Side-chain swaps in a minibinder against a Bacteroidota single-stranded DNA-binding protein

The target was a single-stranded DNA-binding protein from Bacteroidota, or possibly one domain of it. The site comprised an exposed strand edge, the adjoining sheet surface, a helix and nearby loops.

Target sequence: MSLNRVMLIGNVGKDPEIRYIDSGVPTATFNLATTTRAYRLQNGTEVPQRTEWHRIYLWRKLAEVTERYVHKGDKVYVEGELRTRTYTDRKGVTHTVTEVWANMLELMSPRKDMITESEKTNETPNDNVFGQDGDKNEPFPF

Starting minibinder, 79 residues: QHEEEEEEEEEERLARARRRIRRIRRRLRRYIREEAEEEGDEEEENRLRVVFLMDDGGNVYMFEYYLKSFHFYFRKLDQ

Here is the predicted structure of the unmutated complex.
Amino acid sequence: MSLNRVMLIGNVGKDPEIRYIDSGVPTATFNLATTTRAYRLQNGTEVPQRTEWHRIYLWRKLAEVTERYVHKGDKVYVEGELRTRTYTDRKGVTHTVTEVWANMLELMSPRKDMITESEKTNETPNDNVFGQDGDKNEPFPF
Amino acid sequence: QHEEEEEEEEEERLARARRRIRRIRRRLRRYIREEAEEEGDEEEENRLRVVFLMDDGGNVYMFEYYLKSFHFYFRKLDQ
Repeated sequence: MSLNRVMLIGNVGKDPEIRYIDSGVPTATFNLATTTRAYRLQNGTEVPQRTEWHRIYLWRKLAEVTERYVHKGDKVYVEGELRTRTYTDRKGVTHTVTEVWANMLELMSPRKDMITESEKTNETPNDNVFGQDGDKNEPFPF
Repeated sequence: QHEEEEEEEEEERLARARRRIRRIRRRLRRYIREEAEEEGDEEEENRLRVVFLMDDGGNVYMFEYYLKSFHFYFRKLDQ
């Protein structure tokens, strides 16, 4: 049995591009930058910082999540598998690309309360006891 | 019955997802602590983290957690 797994933490280069394939299934792509740290070898040789760009591909419901929550500059964690495909551009030139086909995405940038808002809209039935609305002397100031 | 088998399969999917999330969280916790030390940004550990996982059937699960907490919330996205 083979192993094909990629795990990346990096920054999103531009807003994701959303497309729909023939069946109406959404897909999303974006480029993710990972940067290694510079370091020095024992013999004094310096290894410089390097940035690598990765093409990320997502589909189905995960593409919809990507469209909604992933934006240029965001830091994300992505996990998936490598796949290589070809495409022909509008000039008829064939290109070979290697993509990470993601099945896991973690948002690592600062967030608004959108996730909390999703929980609020999923209210459970309220089982409040009939409270007397009699005025309980709450001494709480304004 | 068939309901019982479907429930067992779903429980296995959830268990696998939880194990994957635990491994990722452990890895991310170390990474985030190292970045925070270099940049002096201690607030990164206090942020709400959101993870989306898609299984082979196309189901997406959402997990929410804080790095300092042992509890996390999850739900399956219905779409």

All structures and outcomes here came from computation, and none was measured in an experiment.

The binder's first strand paired with target Asn103, Leu105 and Leu107 through backbone hydrogen bonds, while its first helix lay across target Ile9, Tyr77, Met104 and Met108. Each mutant was made from and compared with the parent sequence, meaning the best design up to that point.

Mutant 1 combined Ile24Leu, Gly58Gln and Gln79Asp. Ile24, in the first helix, had rested on target Tyr77 and Met104, Gly58 in the second strand had grazed Arg60 and Lys61, and terminal Gln79 had leaned on Lys61. The mutant was far less likely to bind, by the model, and was dropped. With no reliable pose, the loss could not be traced to any one swap.

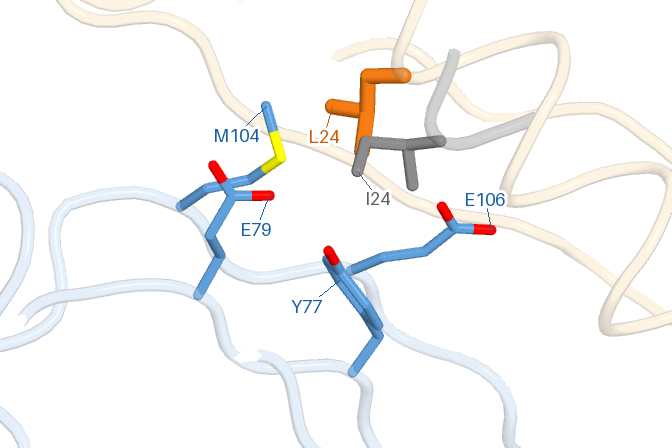
Ile24Leu laid onto the parent's pose, with the old side chain gray, the new one orange, and target Tyr77, Glu79, Met104 and Glu106 blue. Throughout, dashed lines are the polar contacts of just the one model drawn; the discussion ignores those that don't recur across predictions.

Mutant 2 carried Glu64His, His71Arg and Phe74Tyr. Glu64, in the second strand, had touched target Ile115, while loop residue His71 and third-strand Phe74 had no lasting contacts. Predicted binding was about the same, so the parent sequence stayed. The new side chains only skimmed the target's tail. Binder Phe72 gained target Phe130 as binder Arg47 lost Pro110, perhaps an even trade.

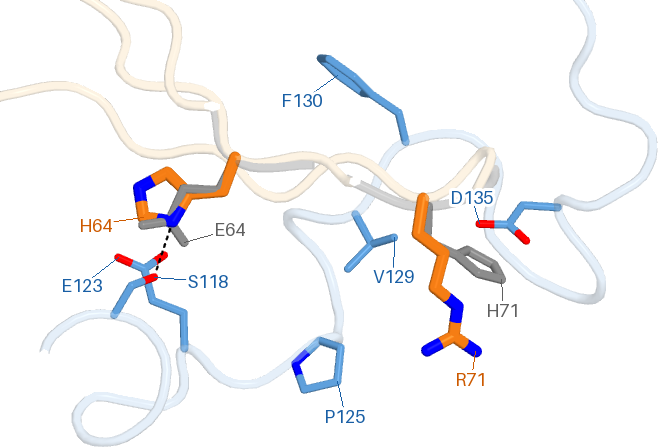
Glu64His and His71Arg, with target residues including Ser118, Pro125, Val129 and Phe130.

Mutant 3 was Val50Ala, in the first strand, where valine had bonded to target Leu107 through its backbone and touched Ile115. The swap was predicted to diminish binding and was discarded. Alanine kept the backbone bond but lost Ile115, suggesting that the strand pairing benefited from nonpolar bulk beside it.

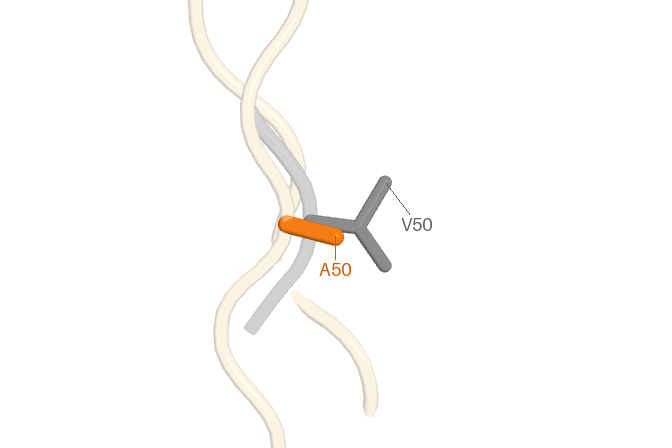
Val50Ala, with no target residue near enough to draw.

Mutant 4 introduced Leu28His into the first helix, where leucine had nestled among target Ile9, Tyr77, Glu106 and Met108. The model found it about as likely to bind, and leucine was retained. Histidine kept Tyr77 and hydrogen-bonded to Glu106, while binder Arg27 gained a salt bridge to target Glu79. These polar contacts may have offset the lost hydrophobic packing.

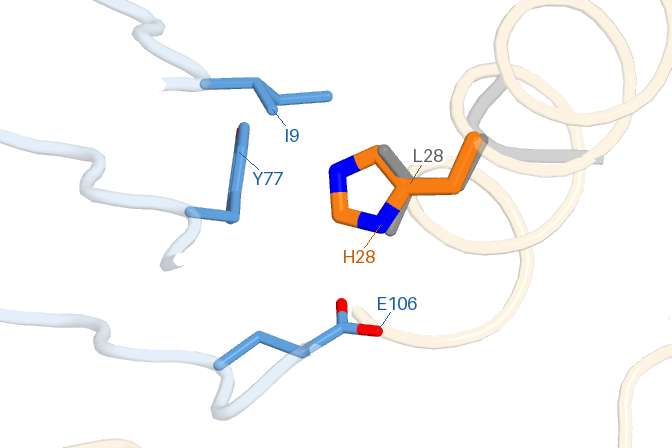
Leu28His with target Ile9, Tyr77 and Glu106.

Mutant 5, Arg75Thr, changed a third-strand residue that had only brushed target Ser118. Predicted binding hardly moved, and the swap was not kept. Threonine found no lasting partner, so the position seemed peripheral.

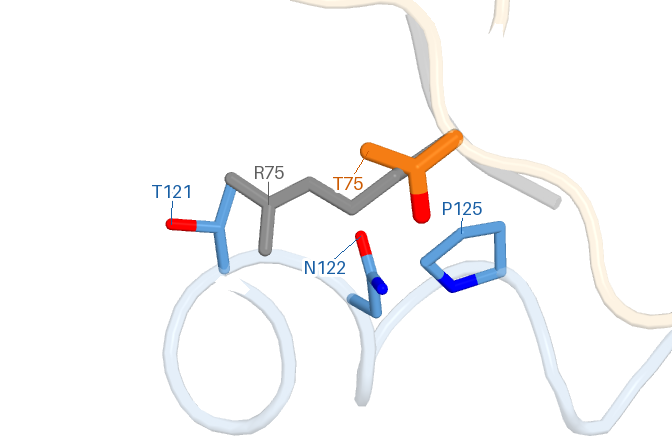
Arg75Thr with target Thr121, Asn122 and Pro125.

Mutant 6 was Gln79Tyr, at the chain end that had leaned on target Lys61. It was predicted neither to boost nor to diminish binding appreciably, and the parent sequence stood. Tyrosine merely grazed target Lys61 and Glu64, while binder Arg27 reached target Met7. The glutamine's contact appeared dispensable.

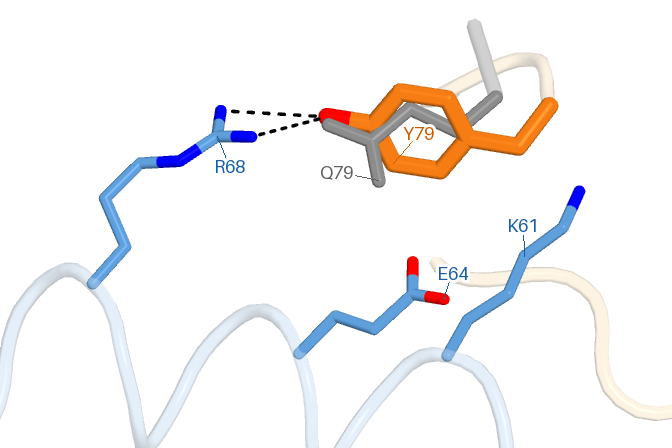
Gln79Tyr with target Lys61, Glu64 and Arg68.

Mutant 7, Glu34Gln, removed a charge from a first-helix position with no persistent target contact. Modelled binding was essentially unchanged, and glutamate stayed. Glutamine was likewise unengaged, which probably explained the indifference.

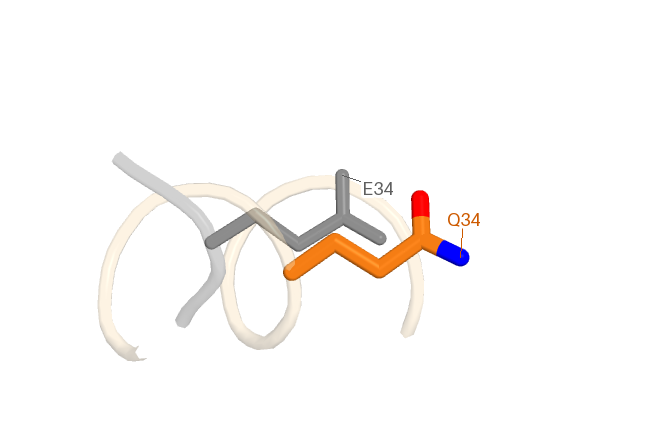
Glu34Gln, with no target residue in drawing range.

Mutant 8 combined Glu38Trp, Val60Trp and Tyr65Asn. Glu38, in the first helix, had formed a salt bridge with target Arg37. In the second strand, Val60 had touched target Lys61, and Tyr65 had lain against Glu106 and hydrogen-bonded to it. Together the swaps were predicted to diminish binding sharply, and none was kept. No trustworthy pose emerged. Lost polar contacts or crowding by tryptophan were possible causes, but could not be separated.

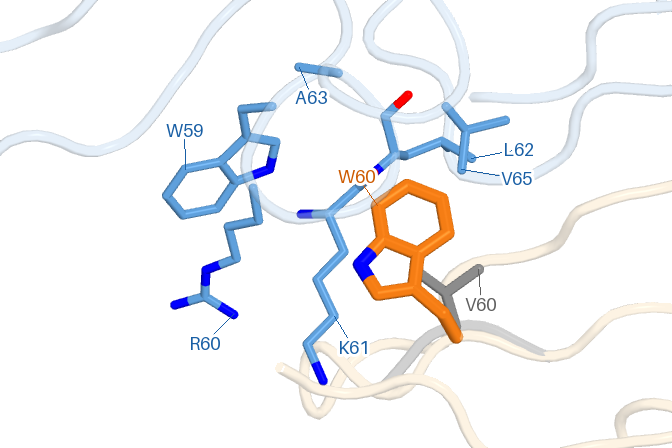
Val60Trp laid onto the parent's pose, with target residues including Trp59, Arg60, Lys61 and Leu62.

Mutant 9 was Phe52Val, in the first strand. The ring had sat against target Val65, Tyr69 and Leu107, with the backbone bonded to Leu105. By the model, this mutant was far less likely to bind, and it was rejected. The binder could no longer be placed reliably. Since valine suits strands well, the likelier problem was that it could not fill this hydrophobic patch as phenylalanine had.

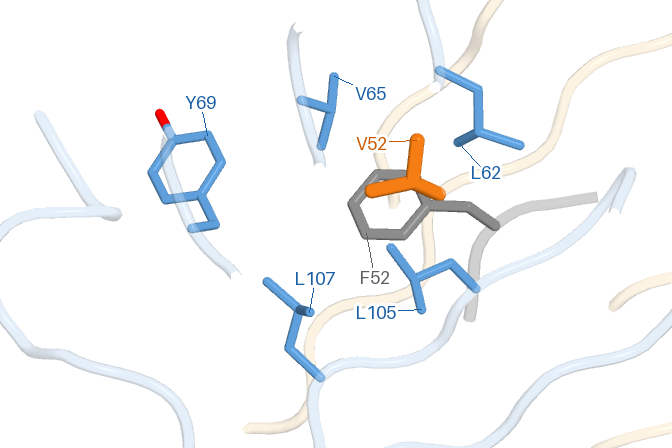
Phe52Val with target Leu62, Val65, Tyr69, Leu105 and Leu107.

Mutant 10, Val50Phe, replaced the valine that had paired with target Leu107 and touched Ile115. Predicted binding stayed level, so valine remained. Phenylalanine preserved the backbone bond and spread over target Leu107, Pro110, Met114, Ile115 and Ser118. Taken with the alanine result, this suggested that valine already supplied enough bulk, and that extra contact with the tail added little.

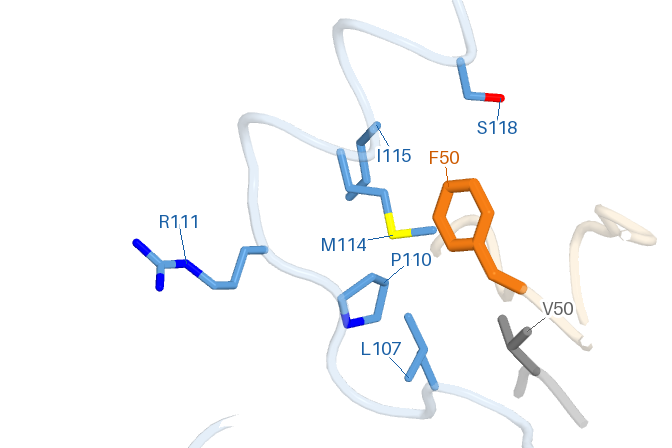
Val50Phe with target Leu107, Pro110, Arg111, Met114, Ile115 and Ser118.

Mutant 11 was Met54Tyr, in the first strand. Methionine had lain against target Trp59, Arg60 and Leu62, with a backbone bond to Asn103. The model judged the mutant less likely to bind, and it was set aside. Tyrosine kept Leu62 and the backbone bond and added hydrogen bonds to the backbone of target Trp59 and Lys61, but lost the packing against Trp59 and Arg60. A flexible nonpolar chain apparently fitted this corner better than a rigid ring.

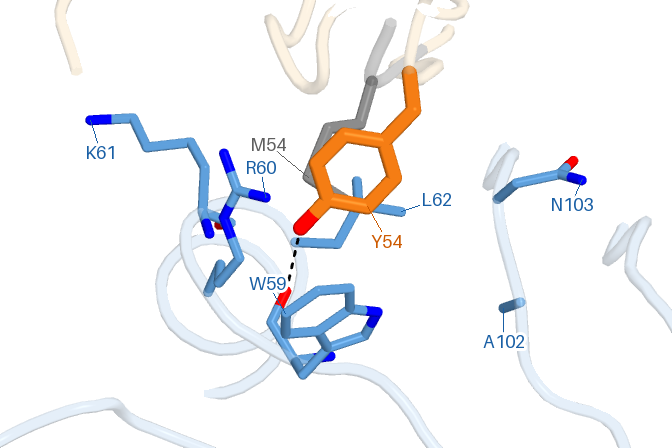
Met54Tyr with target Trp59, Arg60, Lys61, Leu62, Ala102 and Asn103.

Mutant 12 combined Leu28Trp, Arg49Val and Tyr73Lys. Leu28 had contacted target Ile9, Tyr77, Glu106 and Met108, first-strand Arg49 had skimmed Glu106, Leu107 and Met108, and third-strand Tyr73 had touched Glu119. The set was predicted to boost binding greatly, and this mutant became the parent sequence.

Tryptophan kept all of leucine's partners, extended to target Lys75 and Val76, and hydrogen-bonded to Glu106. Val49 settled against Glu106, Lys73 had no lasting contact, and binder Glu39 gained a salt bridge to target Arg111. The indole plausibly united leucine's packing with the hydrogen bond that histidine had offered, and valine may have steadied the strand, but no single swap could be credited.

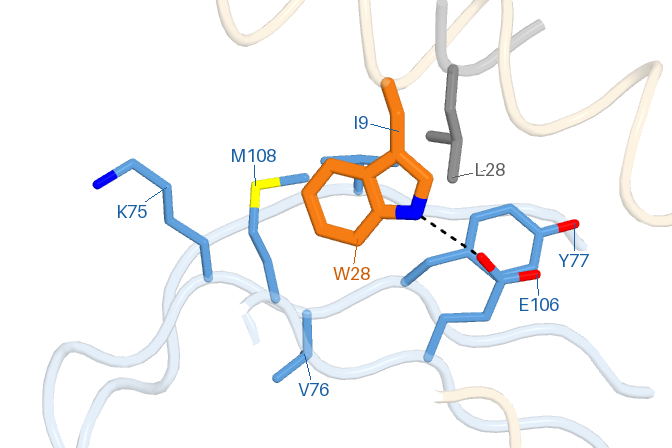
Leu28Trp with target Ile9, Lys75, Val76, Tyr77, Glu106 and Met108.

Mutant 13, Ile24Lys, altered the helix residue resting on target Tyr77 and Met104. It was less likely to bind, by the model, and isoleucine was kept. Lysine retained both partners, reached target Glu106 and formed a salt bridge with Glu79, although binder Glu45 lost target Lys112. The contacts did not clearly explain the decline. Partly burying a charge may have cost more than the salt bridge returned.

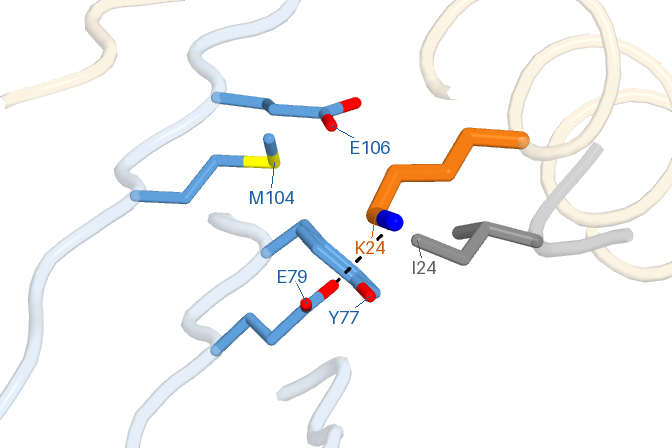
Ile24Lys with target Tyr77, Glu79, Met104 and Glu106.

Mutant 14 was Val51Gly, at a first-strand position that had pressed against target Met104 and Glu106. The swap was predicted to boost binding and entered the parent sequence. Glycine only brushed target Leu105 and Glu106, but in the shifted pose binder Phe63 and Tyr65 closed onto Glu106, and Val49 reached Met108. Binder Phe52 lost target Leu107, and Glu45 lost a hydrogen bond to Lys112. Although glycine usually weakens strands, removing this side chain may have let its neighbours sit closer to the target.

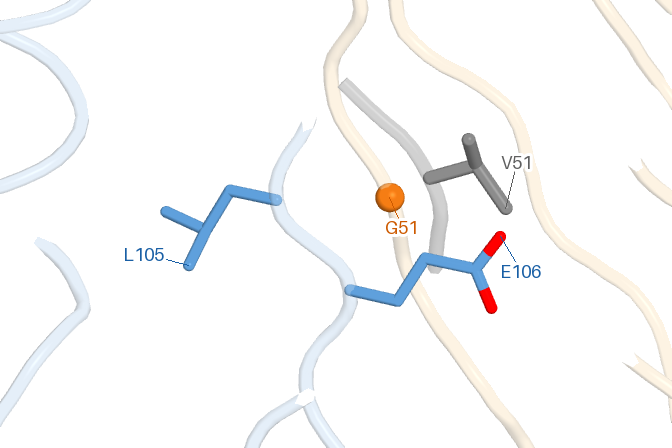
Val51Gly with target Leu105 and Glu106.

Mutant 15 carried Phe52Tyr, Gly58His and Glu64Val. Phe52 had contacted target Val65 and Tyr69 and paired with Leu105, Gly58 had grazed Arg60 and Lys61, and binder Glu64 by then had no regular partner. The model found the mutant far less likely to bind, and it was dropped. No dependable pose was available to explain why. A hydroxyl in the hydrophobic patch or bulk at position 58 would each fit earlier results, but neither was tested alone.

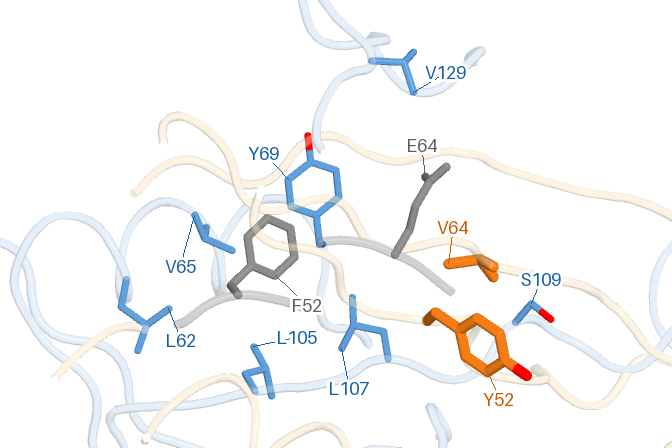
Phe52Tyr and Glu64Val laid onto the parent's pose, with target residues including Val65, Tyr69, Leu105 and Leu107.

Mutant 16 was Arg47Tyr, in the loop before the first strand. Arginine had touched target Met108 and Arg111 and hydrogen-bonded to the Ser109 backbone. Predicted binding was much the same, and the swap was not adopted. Tyrosine held only Met108, and the salt bridge from binder Glu39 to target Arg111 disappeared, suggesting that these outlying contacts contributed little.

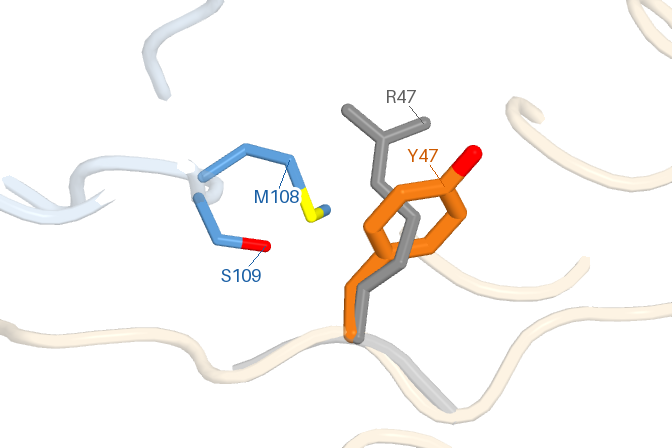
Arg47Tyr with target Met108 and Ser109.

The best design overall was mutant 14, carrying Leu28Trp, Arg49Val, Val51Gly and Tyr73Lys. By the model, it was far more likely to bind than the starting design, and its interface was predicted with confidence.

Final sequence: QHEEEEEEEEEERLARARRRIRRIRRRWRRYIREEAEEEGDEEEENRLVVGFLMDDGGNVYMFEYYLKSFHFKFRKLDQ

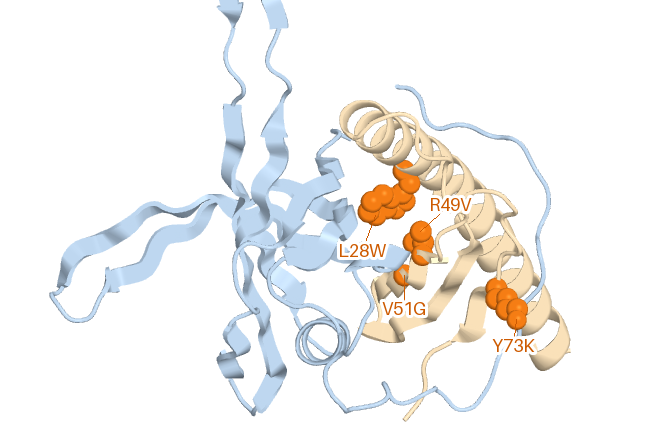
The whole final complex, with the target pale blue, the binder pale orange and side chains that differ from the start as orange spheres.

The predictions favored a binder strand paired along the target edge from Asn103 to Ser109. On that strand they preferred phenylalanine at 52 against target Val65 and Tyr69, flexible methionine at 54 beside Leu62, and at least valine's bulk at 50. Glycine at 51 was preferred to valine, apparently making room for binder Phe63 and Tyr65 at target Glu106. On the binder's helix they favored nonpolar isoleucine at 24 over target Tyr77 and Met104, and tryptophan at 28 covering the sheet and bonding to Glu106, though tryptophan was only tested alongside Val49 and Lys73.

The predictions argued against valine at binder position 52, alanine at 50, tyrosine at 54 and lysine at 24. Replacing Gly58 remained suspect, since both combinations that did so fared very poorly. Added contacts with the target's tail brought no predicted gain, and new polar bonds did not help where they came at the expense of a good hydrophobic fit.